Q: The target is a thioesterase family protein from the Terrabacteria group: MDYNLKLGMKYISKKIVKEEDTAAKFGSGDIYVFSTPSMVGLMENAAMNAVQSELGEKYSTVGIHLDVKHLAATPMDMEVRAEAMLKEIDGKKLVFWIEVFDEKKKIGEGYHSRFIIDKEKFMNKINMK

The starting binder is a nanobody, numbered sequentially along its chain: QVQLQESGGGVVGPGGSLRLACAFSGRGVIIVLIAWFRQTPGEERDFVAAIMLFDGATSYGDFVEGRFTITRDNAKNTVNLQMNFLKPEDTADYYCAAIAVSKDEPEEGYWGQGTQVTVSS

The predicted pose of the binder on its target:
């Protein structure tokens, strides 16, 4: 066993909402608020980092699914955070519960699935050597 | 388990464009990445481009130099390779490849049968 994952492992990813993170920039709306695509990116980052230290340099994860709810709007220049927790381990498949907050309220949530990959083997298959 | 079918190959002049398509499907596994490779006779396959299916992240071989674009058609299980400013050295067989994962098995790689691109002066 090259790694030892346990349920309840968690991570918090944070950022300040910038213009490039807004619905107007992504074309998903015409209002300068934190976009759903940007929120999904933050959620994915939190889940990836929740397990990465235990996976070491040999392993990583790739995302395969996110069931997301975007519950409230957040203006530019406010801090947002995604809090991910490992909830299920099924072989190489990992399921995370993720909640997202701004400075005042919960703004999102969802379940996210990732698969553990061997980085060298994955890159070798891409390069076919 | 995984089926890949390339299309869109053909003959063009230097500076021309072609659009390759890879239709993909899988049963019992989850396809996480689609890539394009190319090969000339007697040489090893060269990496052209790849796309991660969940988040759309892409990567390209150095020789692409911004000339090719890999995209996914969200309406269908199809990945496209738009090839612009084609050069004679881009002449090759182009293969679609897939990486798939499953809960308890190693990552698996799959190959299509290829489609020929010829850039002739």

A: All structures and outcomes here come from comparing computer predictions of the complex, not from measurements.

Q: What happens with D55N in the binder's CDR2, plus K103Y and E108Q in CDR3?

A: The starting design, our reference, has no reliable placement on the target, so its contacts are unknown. The variant is about level by the score and just as uncertainly placed. The reference stays.

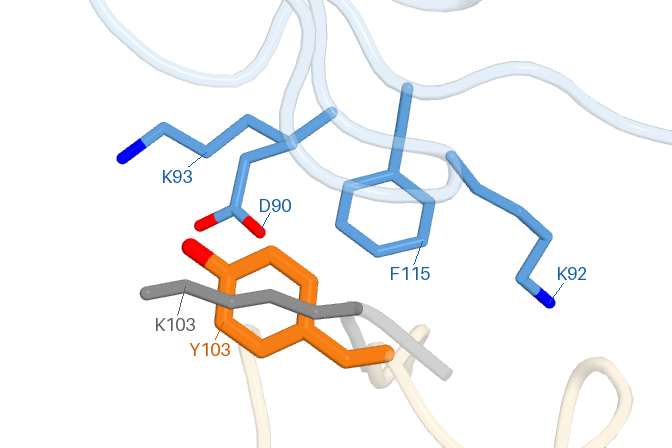
Binder change K103Y is shown with target D90, K92, K93 and F115, with the old side chain gray, the new one orange and the target's residues blue. These views use one predicted model apiece and draw its polar contacts as dashes; the text follows the consensus of the predictions, so the two can differ.

Q: What about F54M, I99R and E108D?

A: None of the old residues has a known partner. The set is predicted to weaken binding, and no dependable contacts emerge to say why.

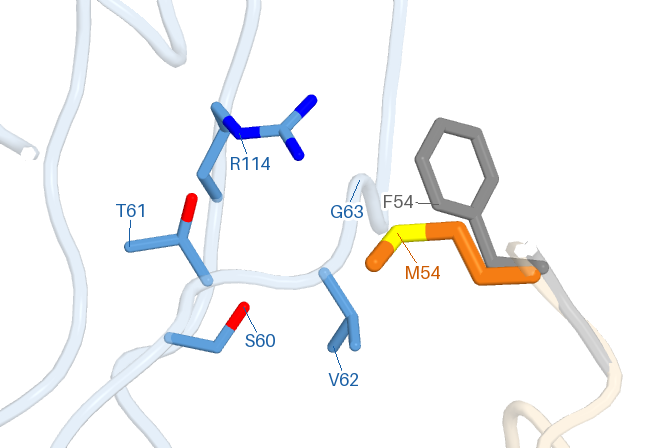
F54M is shown in superimposed designs with target S60, T61, V62, G63 and R114.

Q: And L33I, D55G and V101T?

A: This alters one residue in each CDR, again without known contacts. The variant is inferior by the score, and its position remains unresolved.

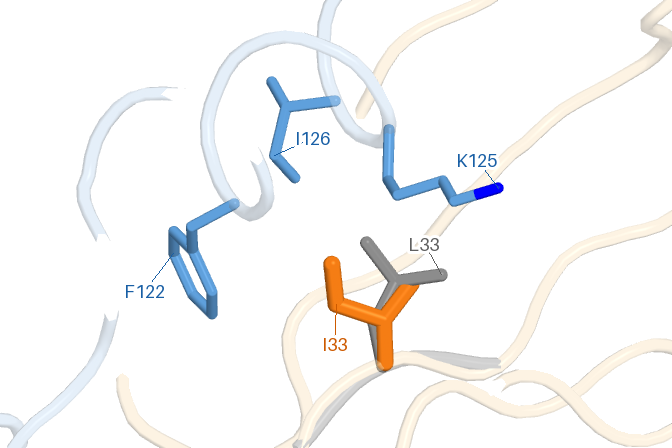
L33I is shown in superimposed designs with target F122, K125 and I126.

Q: How do F54R, K103T and E108Q fare?

A: Starting from the same unplaced reference, they trade a CDR2 ring for a positive charge and remove two CDR3 charges. The variant is less likely to bind, by the model, and offers no trustworthy interface to interpret.

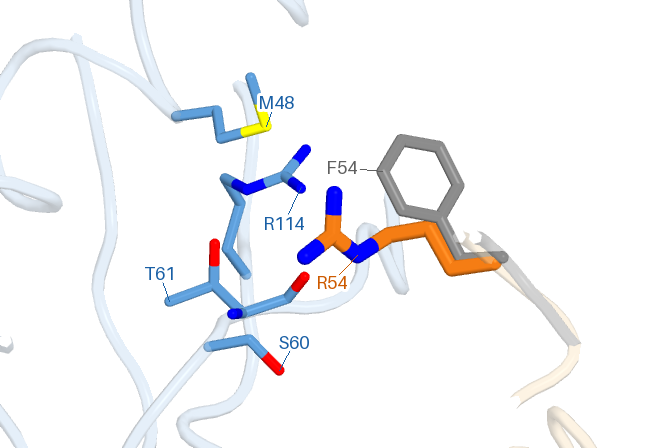
F54R is shown in superimposed designs with target M48, S60, T61 and R114.

Q: What do V32T, L33M and F54G do?

A: They replace hydrophobic residues in CDR1 and CDR2 whose partners are unknown. Predicted binding weakens. Lost nonpolar surface could matter, but the complex is too uncertain to tell.

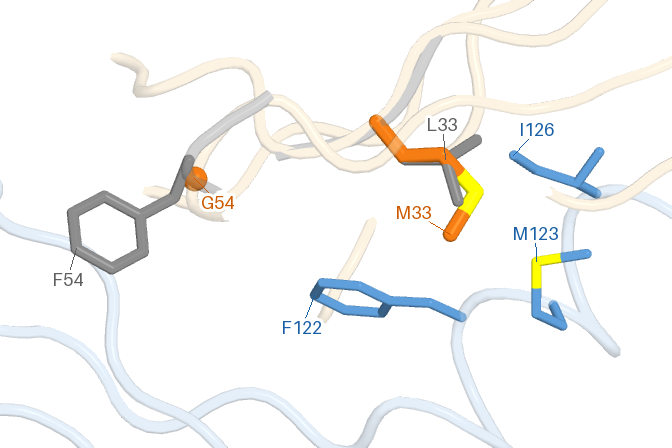
F54G and L33M are shown in superimposed designs with target F122, M123 and I126.

Q: And adding aromatic rings with M52W, D55Y and E107F?

A: The old contacts are again undefined. This variant is inferior by the score and finds no settled site, so the start remains the reference.

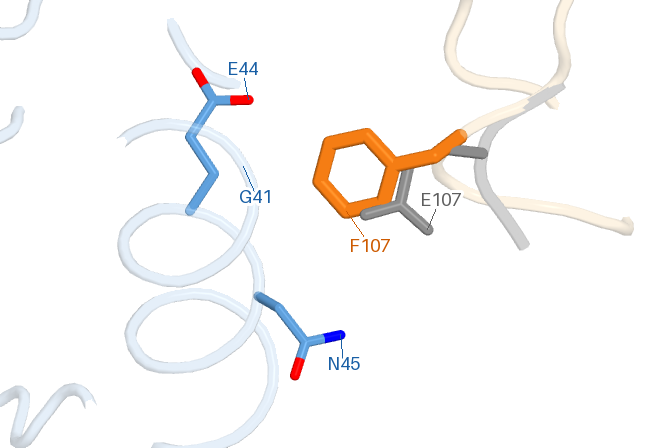
E107F is shown in superimposed designs with target G41, E44 and N45.

Q: What about V29E in CDR1, with I99L and E108Y in CDR3?

A: These residues also begin without assignable partners. The combination is predicted to strengthen binding and becomes the reference.

The binder now has a defined position. Its L99 rests against target F122 and K125, while its Y108 lies against K125 and hydrogen bonds to that residue's backbone. Binder E29 makes no consistent contact. Leucine and tyrosine plausibly suit this target helix, where a phenyl ring and lysine's hydrocarbon stem offer nonpolar surface, though no single change can take the credit.

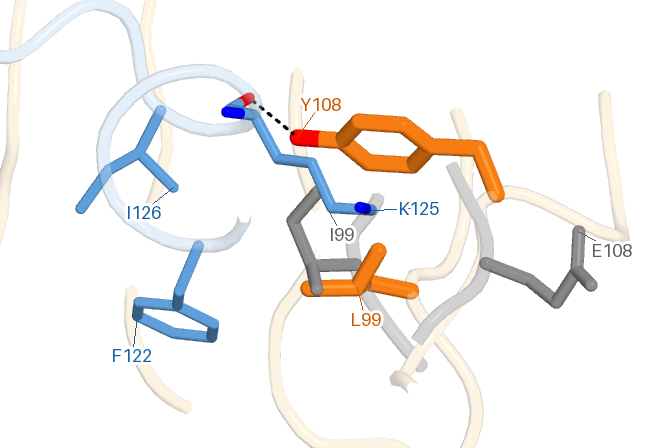
I99L and E108Y are shown with target F122, K125 and I126.

Q: From there, what do I34V, F54D and K103A do?

A: In the reference, binder F54 sits against target E44, G63, I64, H65, L66 and H112. Binder K103 grazes target K92, and binder I34 has no regular partner. The variant is far less likely to bind, by the model, and loses its defined position. Any of the changes could be responsible.

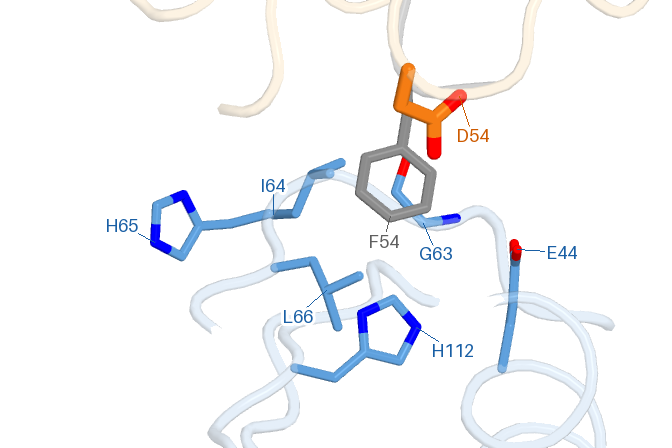
F54D is shown in superimposed designs with target E44, G63, I64, H65, L66 and H112.

Q: And I34V alone?

A: This removes one methyl group from a CDR1 residue with no lasting target contact. It is predicted to weaken binding greatly, and the placement again becomes unreliable. Contacts don't explain this, but the isoleucine may support the binding loops from within. I34V could therefore account for the previous result by itself. The reference keeps I34.

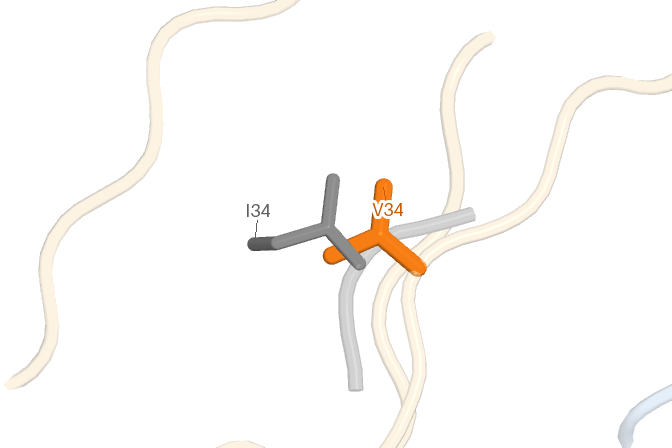
I34V is shown with no target residue near enough to draw.

Q: What does D55T do?

A: Binder D55 lies near target E44, pairing two negative charges. Predicted binding is essentially unchanged, so the reference stays. The neutral T55 only brushes E44, suggesting that relieving this repulsion is worth little by itself.

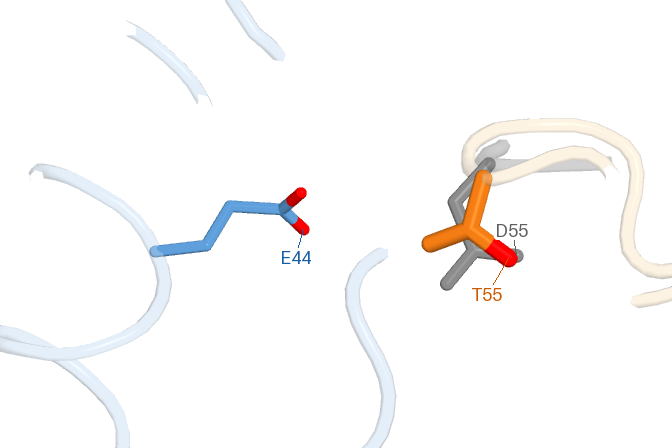
D55T is shown with target E44.

Q: What about F54D, D55T and A57F together in CDR2?

A: Binder F54 covers target E44, G63 through L66, and H112. Binder D55 is near that same E44, while binder A57 has no stable contact. The variant is far superior by the score and becomes the reference.

The new F57 lies against target M128, and the backbone of binder Y60 gains a hydrogen bond to target N127. Binder T55 skims target E44, while binder D54 touches target G63 and brings its own negative charge near E44. An aromatic ring against methionine is a plausible source of the gain. However, only D55T appears alone in a variant, so the contributions cannot be separated.

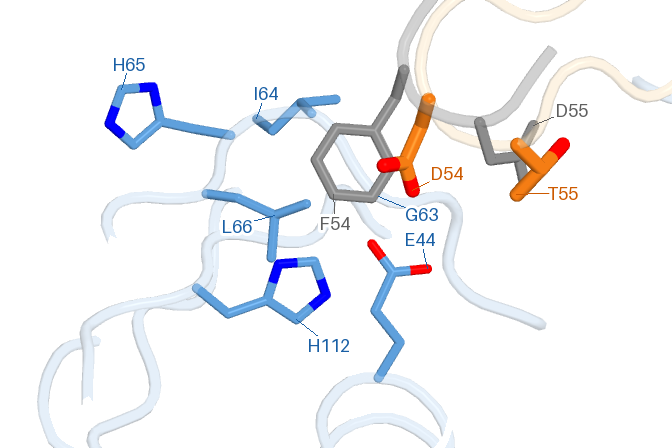
F54D and D55T are shown with target E44, G63, I64, H65, L66 and H112.

Q: How do L33I, D104E and P106T compare?

A: Binder L33 lightly touches target F122 and I126, the backbone of binder D104 hydrogen bonds to target K92, and binder P106 nestles against target F115 and I117. The changes are predicted to weaken binding sharply and are dropped. No credible placement remains. Losing proline may loosen CDR3 and its hydrophobic contact, but that change is not isolated.

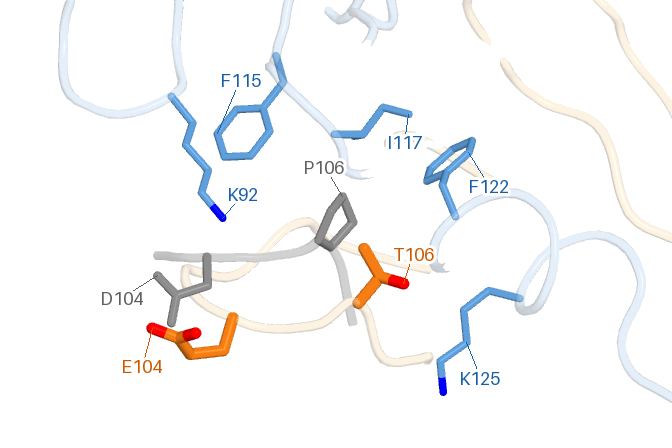
P106T and D104E are shown with target K92, F115, I117, F122 and K125.

Q: And L33I with D104A and Y108W?

A: Binder L33 and D104 have the contacts just described, and binder Y108 hydrogen bonds to the backbone of target K125. This variant is far inferior by the score and cannot be placed reliably. Tryptophan lacks tyrosine's hydroxyl, which may cost that bond. Yet every variant containing L33I loses ground, and both that alter D104 do too, so the cause stays open.

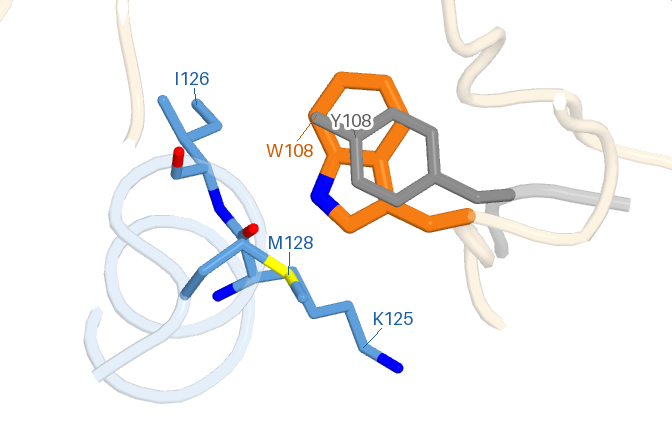
Y108W is shown with target K125, I126 and M128.

Q: What happens with G28T?

A: Binder G28, in CDR1, has no persistent target contact. The variant is more likely to bind, by the model, and becomes the reference.

T28 has no regular partner either, but contacts shift elsewhere. Binder L33 settles against target F122, binder V101 meets target I64, and the backbone of binder P106 hydrogen bonds to target K125. Binder I30 leaves target I64, and binder D104 loses its backbone bond to target K92. Threonine is less flexible than glycine, so it may act by reshaping the loop.

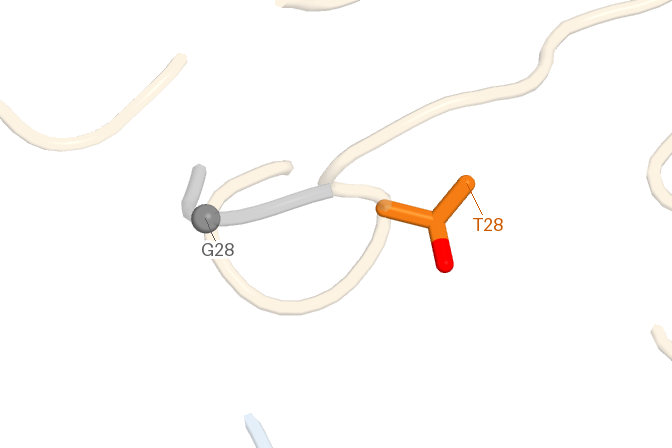
G28T is shown in superimposed designs with no target residue near enough to draw.

Q: What about D54H?

A: Binder D54 touches target G63 and sits near the similarly charged target E44. The change is predicted to weaken binding, so D54 stays. H54 nevertheless hydrogen bonds to target E44 and contacts target G63, H65 and L66. These apparently better contacts do not explain the result.

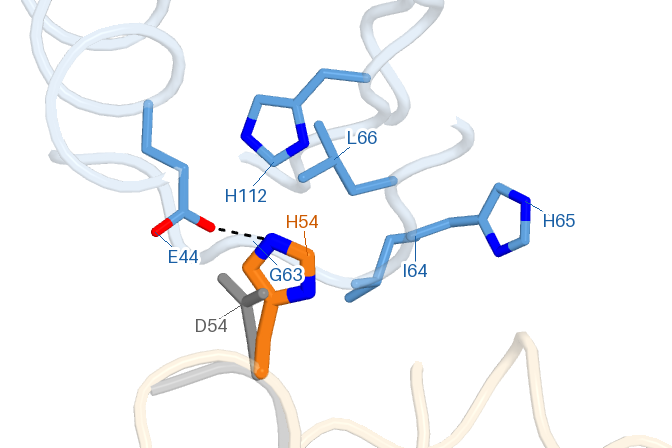
D54H is shown with target E44, G63, I64, H65, L66 and H112.

Q: Which design is best overall?

A: The one carrying G28T, V29E, F54D, D55T, A57F, I99L and E108Y. It is far superior to the start by the score, with a moderately confident predicted interface. Its sequence is: QVQLQESGGGVVGPGGSLRLACAFSGRTEIIVLIAWFRQTPGEERDFVAAIMLDTGFTSYGDFVEGRFTITRDNAKNTVNLQMNFLKPEDTADYYCAALAVSKDEPEYGYWGQGTQVTVSS

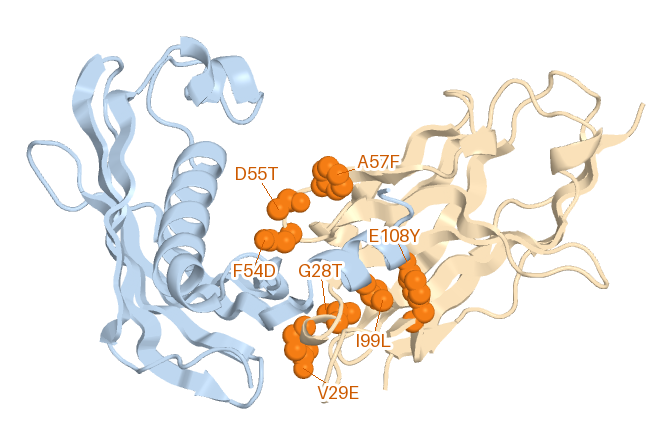
The whole final complex is shown with the target pale blue, the binder pale orange and side chains that differ from the start as orange spheres.

Q: What does this target want from a binder?

A: The predictions favor nonpolar side chains over the target's strands and the helix bearing F122. Binder V32, L33, M52 and L99 gather around target F122, while binder V101 and P106 together cover target I64, F115 and I117. They also favor a design with aromatic residues at binder positions 47, 57 and 108, meeting target I126, M128 and K125 respectively.

Polar contacts complete the modelled interface. The binder's acidic D104 and E105 form salt bridges with target K92, its hydroxyl-bearing S59 and Y108 hydrogen bond to the target's backbone, and its Y60 backbone bonds to target N127. Most of these roles rest on the predicted structure rather than on isolated changes.

Single changes in the binder favor threonine over glycine at 28, isoleucine over valine at 34 and aspartate over histidine at 54, none of which is evident from direct contacts. The predictions argue for avoiding I34V and D54H and, less certainly because they come in groups, L33I and replacements of binder D104, P106 or Y108.